A tyrosine sat in the middle of this site, with acidic residues on either side of it. It belonged to the target, an LSM domain-containing protein from Paenibacillus, and the binder facing it was an antibody Fv. Every structure and every change in binding that I describe was predicted by computation, and none was measured.

The target sequence: MNFRDMIRGFLGSEVEVLTGNDYLDGTLISIDETTLVLQIPPIIYGPPGDVAVIPLSSVELVRVLAA

The starting design: VH: QVQLVQSGAEVKKPGASVKVSCKASGYNFDPGLIHWVRQAPGQGLEWMGWIHPVFRIANYAQKVQGRVTMTADTSTSTAYMDLRSLRSDDTAVYYCARRPLGGTVDVWGQGTTVTVSS VL: DIVMTQTPLSLSVTPGQPASISCKSSQSLLNDPGRTLLYWYLQKPGQPPQLLIYEVSNRYSGVPDRFSGSGSGTDFTLKISRVEAEDVGIYYCMQSIQNRLTFGQGTKVEIK

The predicted pose of the binder on its target:
């Protein structure tokens, strides 16, 4: 089972993502062959529907947060 | 209440090391980041890096790369910054500051004065 | 690293008068989700910095409405509509692109 297949089991979960020299958090809303998409949390200013699209090649670690 | 409480002032000789602690309370410590920022006397704010407490992975400012190690202990909700090979221009107040889950850099510790004198 | 440039570096204000501080960044502070990662902090004498404004124009909890932020792209402004004695200190703009923080030089605000 590869990284993408393992992460796909957690769609809808809140996650932390480390990418090289950066850090992002949000809700995991999709993953495909090349990208991971987060919905950015509403507790900081941002327009509705904004998402972060992260190349899987840039992802070093994903932490799935417990409810 | 959300609070970051830092260790006390330090006086060091050039070439020594200093380790500053930053204990968090009133929020979930392990999600998010802890940043370290310093301020030399009469000078502005200079970012040193951040640590992710659970992954124990850090990102450092280039100016201190190779001399700094940032760590954390989630069981005590405490972050640490270890600066080695101290020089007189490392004399500063050292702050920790949180970037919580879903947030921004909002709460700062009280600061720790480190004086490096020959 | 992204360079943040503040003007003026010092400001002497009669109580009750407005103050305005400019901050310019060496590159755009807009990230992929479409947020502009520009922040303002106040450091009162003898205290750590405190967050005033996040993401250009949003006041942090407990910050009086006489503080307002504006701007876009690389040009940003903090305004204090009526300066009070408690507003004395050094104001910093800060950017957080890729969580690599850089600060402006600071603007010292004093009451004359």
């Amino acid at each position: 089972m590869n990284f993408r297949d393992m992460i796909r089991g957690f769609l809808g979960s809140e996650v932390e993502v480390l990418t090289g020299n950066d850090y992002l958090d949000g809700t995991l809303i999709s993953i495909d062959e090349t990208t991971l998409v987060l919905q950015i949390p509403p507790i900081i200013y941002g327009p509705p529907g904004d998402v972060a699209v992260i190349p899987l090649s840039s992802v070093e670690l994903v932490r799935v947060l417990a409810a | 209440q959300v609070q970051l409480v830092q260790s006390g002032a330090e006086v060091k000789k050039p070439g020594a090391s200093v380790k500053v602690s930053c204990k968090a309370s009133g929020y979930n410590f392990d999600p998010g980041l802890i940043h370290w920022v310093r301020q030399a006397p009469g000078q502005g704010l200079e970012w040193m890096g951040w640590i992710h407490p659970v992954f124990r992975i850090a990102n450092y400012a280039q100016k201190v790369q190779g001399r700094v190690t940032m760590t954390a202990d989630t069981s005590t909700s405490t972050a640490y910054m270890d600066l080695r090979s101290l020089r007189s221009d490392d004399t500063a107040v050292y702050y920790c500051a949180r970037r919580p889950l879903g947030g921004t850099v909002d709460v700062w510790g009280q600061g720790t004065t480190v004086t490096v004198s020959s | 690293d992204i360079v943040m440039t503040q003007t003026p570096l010092s400001l002497s204000v009669t109580p009750g008068q407005p103050a305005s501080i400019s901050c310019k960044s060496s590159q755009s502070l807009l990230n992929d989700p479409g947020r502009t990662l520009l922040y303002w902090y106040l450091q009162k004498p003898g205290q750590p910095p405190q967050l005033l404004i996040y993401e250009v124009s949003n006041r942090y909890s407990g910050v009086p409405d006489r503080f307002s932020g504006s701007g876009s792209g690389t040009d940003f402004t903090l305004k204090i509509s009526r300066v009070e004695a408690e507003d004395v200190g050094i104001y910093y703009c800060m950017q957080s692109i890729q969580n690599r923080l850089t600060f402006g030089q600071g603007t010292k605000v004093e009451i004359k």

I'll call the antibody's heavy and light chains HC and LC, each numbered sequentially. That central tyrosine, target Tyr23, lay against HC Leu33, His52 and Arg99. Around it were the target's Glu16, Asp22 and Asp25, and to one side its Leu18 and Leu61 formed a nonpolar patch. Each variant was made from the best design so far, the parent, and compared with it.

We began with LC glutamine 98 to histidine, which made no real difference to predicted complex formation. The glutamine, in CDR-L3, had rested against target Asp22. Histidine kept that contact and added a hydrogen bond to the same residue, perhaps worth little where water could compete. The parent stayed.

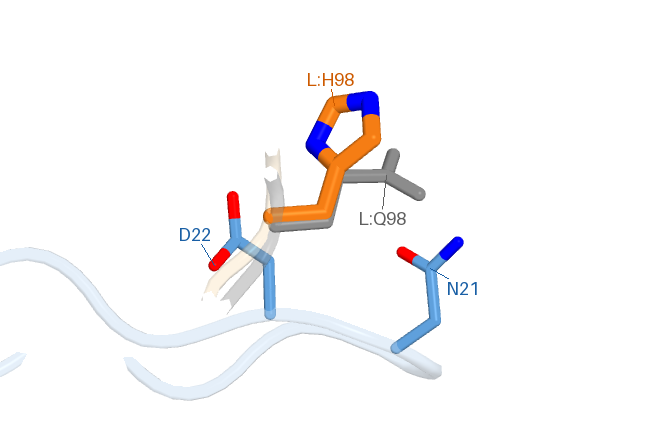
LC glutamine 98 to histidine near target Asn21 and Asp22, with the old side chain gray, the new one orange and target residues blue. Dashes in these pictures mark polar contacts in a single prediction; a bond that most other predictions lack is treated as absent in the text.

With LC proline 33 to tyrosine, predicted affinity came out flat. In CDR-L1, proline had touched target Val51 and Ala52, whereas tyrosine touched Leu24 and Ala52. Elsewhere, HC Leu101 lost its contact with target Glu16. The gains and losses may have cancelled, and the edit was set aside.

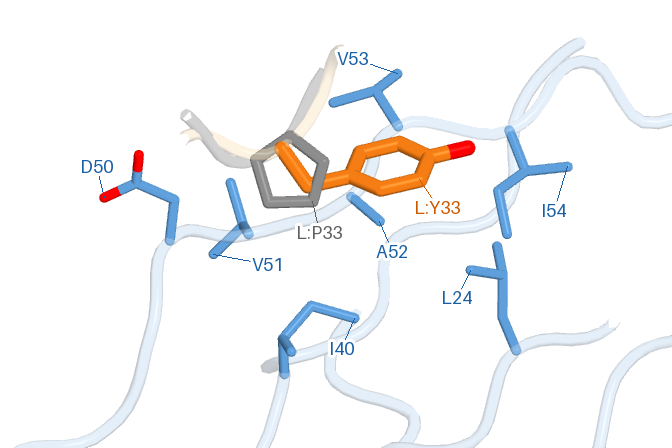
LC proline 33 to tyrosine, with target Leu24, Ile40, Val51 and Ala52.

The next variant combined HC arginine 99 to valine with LC glutamine 98 to isoleucine, and was predicted to bind more loosely than the parent. The arginine, in CDR-H3, had lain against target Tyr23 and formed a salt bridge with Asp25, while the glutamine had met Asp22. The variant could not be placed reliably on the target. Losing the charge pair was a plausible cause, but the edits came together, and both were dropped.

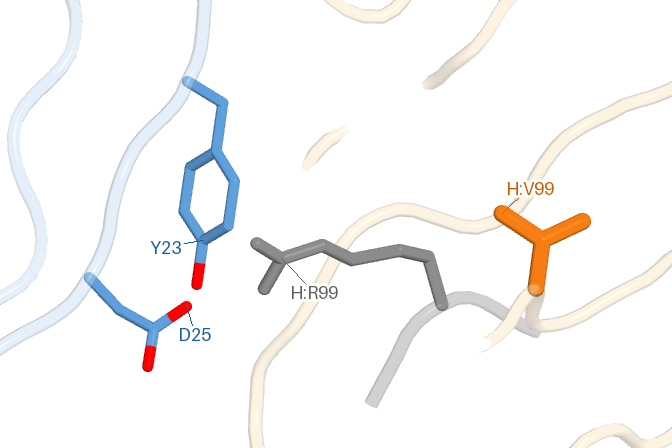
HC arginine 99 to valine, overlaid on the parent's pose beside target Tyr23 and Asp25.

What HC isoleucine 57 to arginine did, basically, was boost predicted binding. The isoleucine, in CDR-H2, had only grazed target Leu18 and Leu61. Arginine settled against Leu18 and reached Glu60 with a salt bridge, so its long stem and positive tip seemed suited to a nonpolar patch with an acidic edge. HC Phe55 also gained contacts with target Glu16 and Val62, and HC Asn59 bonded to the backbone of target Asn21. This became the parent.

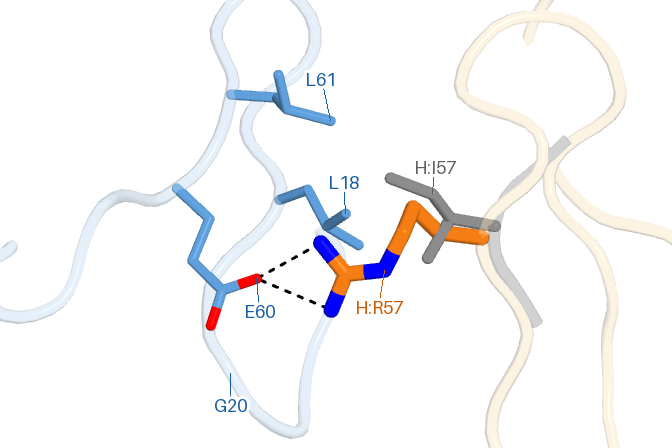
HC isoleucine 57 to arginine, with target Leu18, Glu60 and Leu61.

For HC arginine 57 to leucine, the consequence was a large loss in predicted complex formation. No dependable pose emerged, so I can't describe leucine's contacts. It could not have replaced the salt bridge to target Glu60, however, which suggested that a greasy side chain near Leu18 was not enough. Arginine stayed.

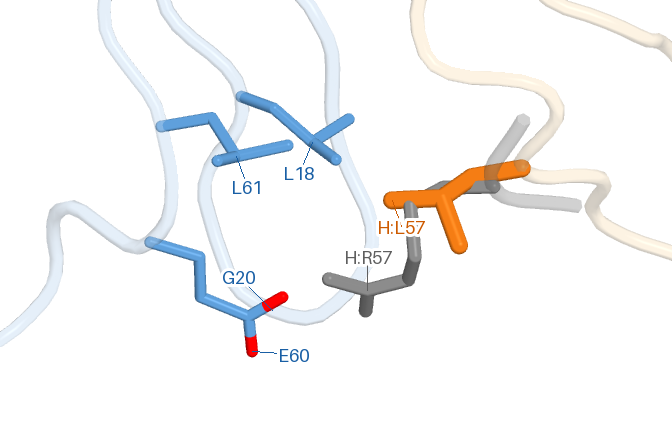
HC arginine 57 to leucine, with target Leu18, Glu60 and Leu61.

With HC leucine 101 to tyrosine and LC proline 33 to tyrosine together, predicted affinity went up. In CDR-H3, leucine had touched target Glu14, Asp25 and Leu65. Tyrosine kept those, added Glu16 and Gly26, and hydrogen-bonded to the Gly26 backbone. The LC proline had only brushed target Asp50 and Val51 in this parent, while its replacement lay against Leu24 and Ala52. LC Glu55 also picked up target Ile43. The LC edit alone had been neutral, but in a different parent, so I can't divide the credit. Both were carried forward.

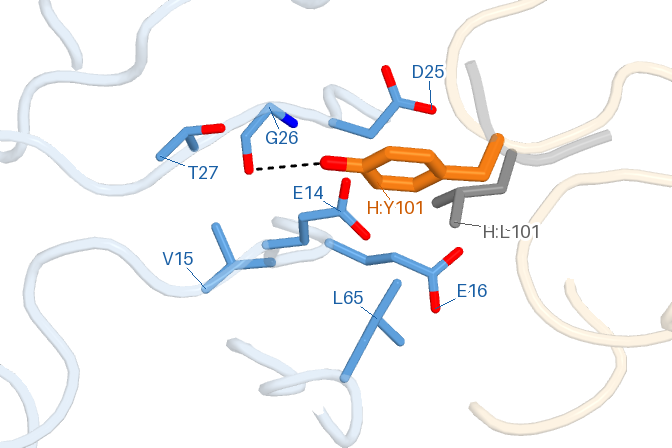
HC leucine 101 to tyrosine, with target Glu14, Glu16, Asp25, Gly26 and Leu65.

HC tyrosine 101 to aspartate gave a variant expected to bind far more loosely than the parent. Of the tyrosine's broad footprint, only the contact with target Asp25 remained, and that now brought two negative charges together. Repulsion in this acidic corner probably compounded the lost packing. Tyrosine was retained.

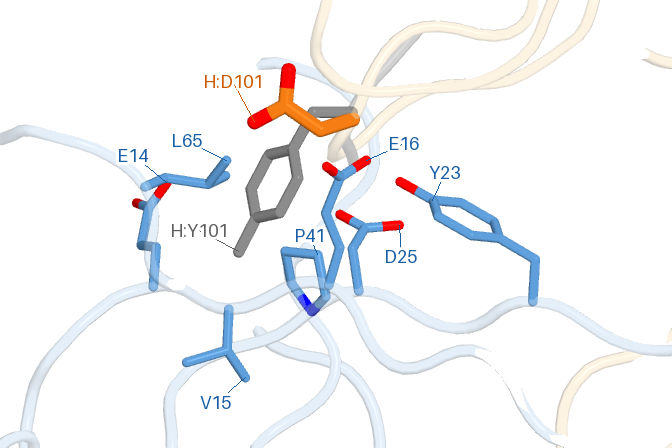
HC tyrosine 101 to aspartate, with target Glu14, Glu16, Asp25 and Leu65.

What HC tyrosine 101 to arginine did was leave modelled binding about where it was. Arginine touched only target Glu14 and Leu65, the bond to Gly26 was gone, and LC Glu55 let go of target Ile43. A positive charge among acids may have made up for the smaller footprint, which would fit the aspartate result too. The parent kept its tyrosine.

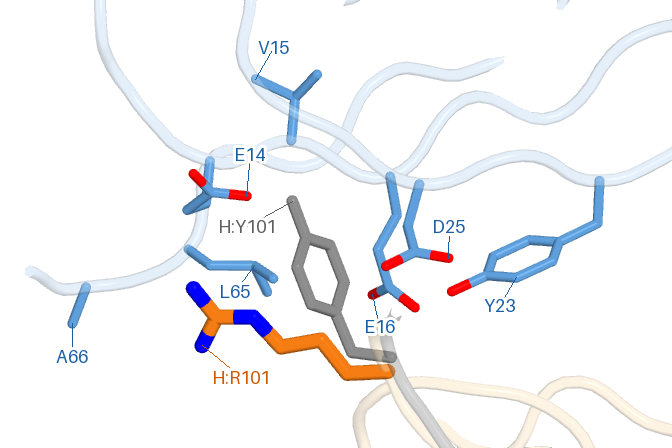
HC tyrosine 101 to arginine, with target Glu14, Glu16, Asp25 and Leu65.

HC aspartate 30 to glycine brought a gain in predicted complex formation. The aspartate, in CDR-H1, had made a salt bridge with target Arg63, and glycine made no lasting contact at all. The contacts did not explain this result, though glycine might have let the loop sit more comfortably. This variant became the parent.

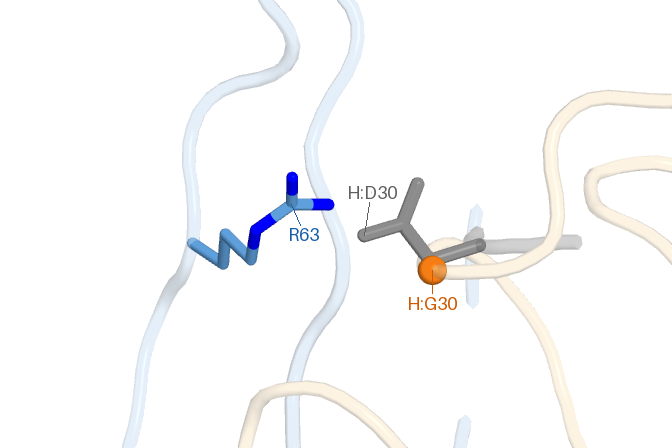
HC aspartate 30 to glycine, with target Arg63.

With HC glycine 102 to alanine and LC tyrosine 33 to leucine, predicted affinity went down. Alanine preserved the CDR-H3 backbone hydrogen bond to target Asp25 and added a contact with Pro41. Leucine held on to target Ile40 and Ala52 but lost Leu24, which the tyrosine had also covered. Either the shorter reach or the extra methyl group in the loop could have been responsible. Neither edit was kept.

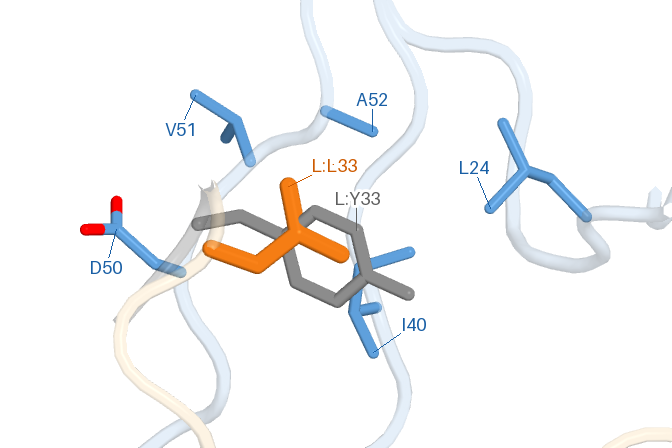
LC tyrosine 33 to leucine, with target Leu24, Ile40 and Ala52.

LC glutamine 98 to histidine, now made in the current parent, was practically indistinguishable from it in predicted binding. As before, histidine kept the contact with target Asp22 and added a hydrogen bond with no evident benefit. Glutamine stayed.

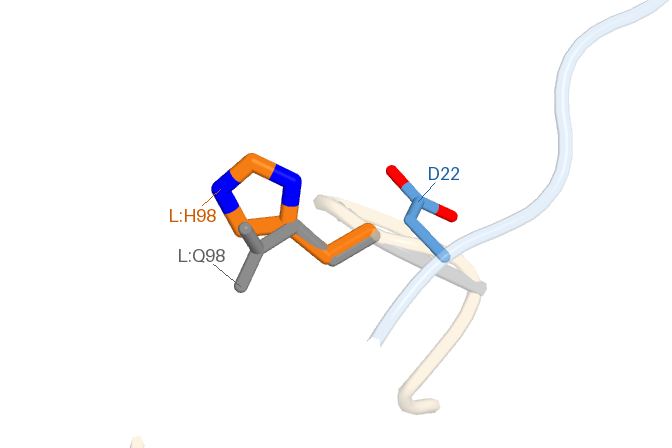
LC glutamine 98 to histidine, with target Asp22.

What HC phenylalanine 55 to tyrosine and LC tyrosine 33 to glutamate did together was sharply reduce predicted binding. The phenylalanine, in CDR-H2, had nestled among target Glu16, Leu18, Leu61, Val62 and Arg63, and the LC tyrosine had covered Leu24, Ile40 and Ala52. The variant had no trustworthy pose. A hydroxyl in a snug space could have been costly, as could a charge on a nonpolar surface, and the pairing left that open. Both edits were discarded.

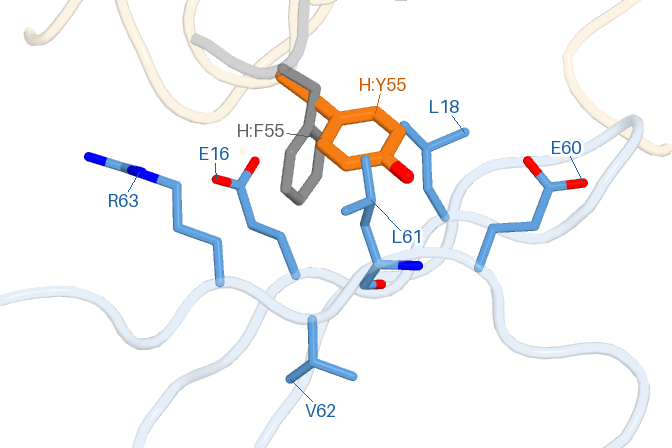
HC phenylalanine 55 to tyrosine, overlaid on the parent's pose among target Glu16, Leu18, Leu61, Val62 and Arg63.

LC glutamine 98 to asparagine had no appreciable consequence for predicted complex formation. The shorter amide still touched target Asp22, as glutamine had, so this position seemed to accept several polar side chains about equally. The parent was unchanged.

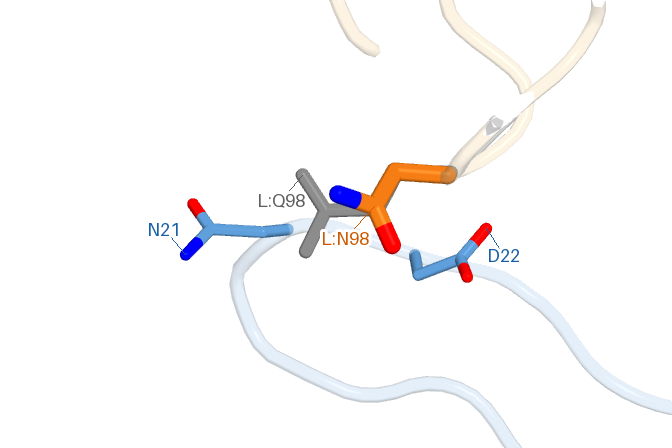
LC glutamine 98 to asparagine, with target Asn21 and Asp22.

With HC histidine 52 to tryptophan, computed affinity fell steeply. The histidine, in CDR-H2, had fitted against target Glu16 and Tyr23 and hydrogen-bonded to the glutamate. With tryptophan, the complex found no convincing arrangement. My inference is that the larger ring could not fit there while preserving that bond. Histidine stayed.

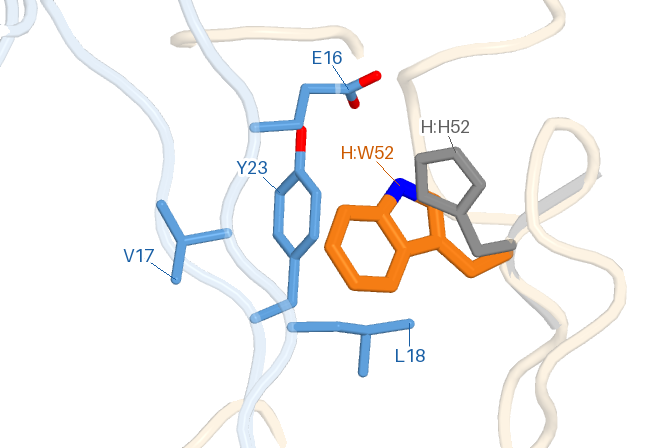
HC histidine 52 to tryptophan, overlaid on the parent's pose beside target Glu16, Leu18 and Tyr23.

HC arginine 57 to glycine was predicted to bind far more weakly than the parent. Both the packing against target Leu18 and the salt bridge to Glu60 disappeared, with no stable contact in their place. Isoleucine, leucine and glycine had all ranked below arginine, pointing to a need for reach and positive charge. The edit was dropped.

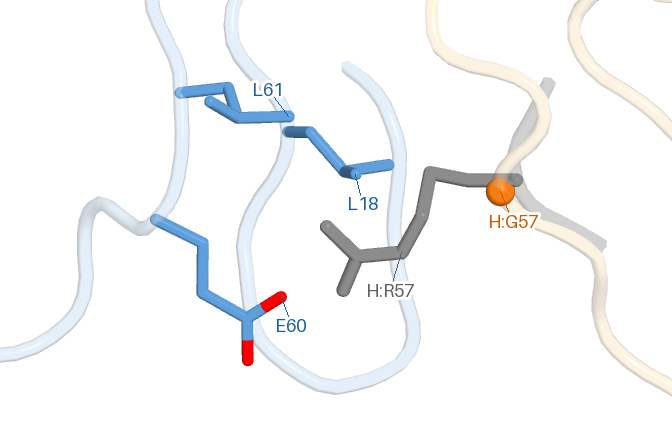
HC arginine 57 to glycine, with target Leu18, Glu60 and Leu61.

So the best design overall carried HC aspartate 30 to glycine, HC isoleucine 57 to arginine, HC leucine 101 to tyrosine and LC proline 33 to tyrosine. Its predicted binding was far better than that of the start, with moderate confidence in the modelled interface.

Its sequence: VH: QVQLVQSGAEVKKPGASVKVSCKASGYNFGPGLIHWVRQAPGQGLEWMGWIHPVFRRANYAQKVQGRVTMTADTSTSTAYMDLRSLRSDDTAVYYCARRPYGGTVDVWGQGTTVTVSS VL: DIVMTQTPLSLSVTPGQPASISCKSSQSLLNDYGRTLLYWYLQKPGQPPQLLIYEVSNRYSGVPDRFSGSGSGTDFTLKISRVEAEDVGIYYCMQSIQNRLTFGQGTKVEIK

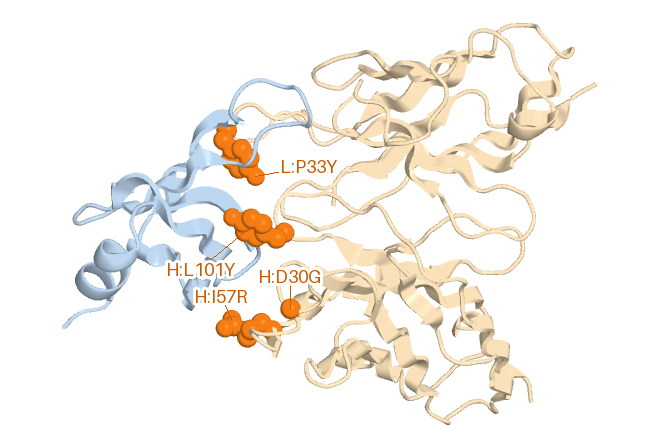
The whole final complex, with the target pale blue, the binder pale orange and the side chains that differ from the start as orange spheres.

What, then, did this target want? In CDR-H2, the predictions favored arginine at HC 57, spanning target Leu18 and Glu60, and a compact histidine at HC 52, against Glu16 and Tyr23. They also favored keeping HC Phe55 on the nonpolar patch and HC Arg99 and Gly102 at target Asp25, although those three were only edited in pairs with LC positions. At HC 101, facing the acids, tyrosine and arginine served about equally. At LC 33, the best design used tyrosine to cover target Leu24, Ile40 and Ala52, though its separate benefit was never shown. LC 98 tolerated glutamine, histidine or asparagine, and HC 30 did better as glycine despite giving up a salt bridge.

The predictions argued against a negative charge at HC 101, a bulky ring at HC 52, and a nonpolar or absent side chain at HC 57. More tentatively, they argued against putting an acid at LC 33 or a hydroxyl at HC 55, where the favored design met nonpolar target surface with aromatic rings.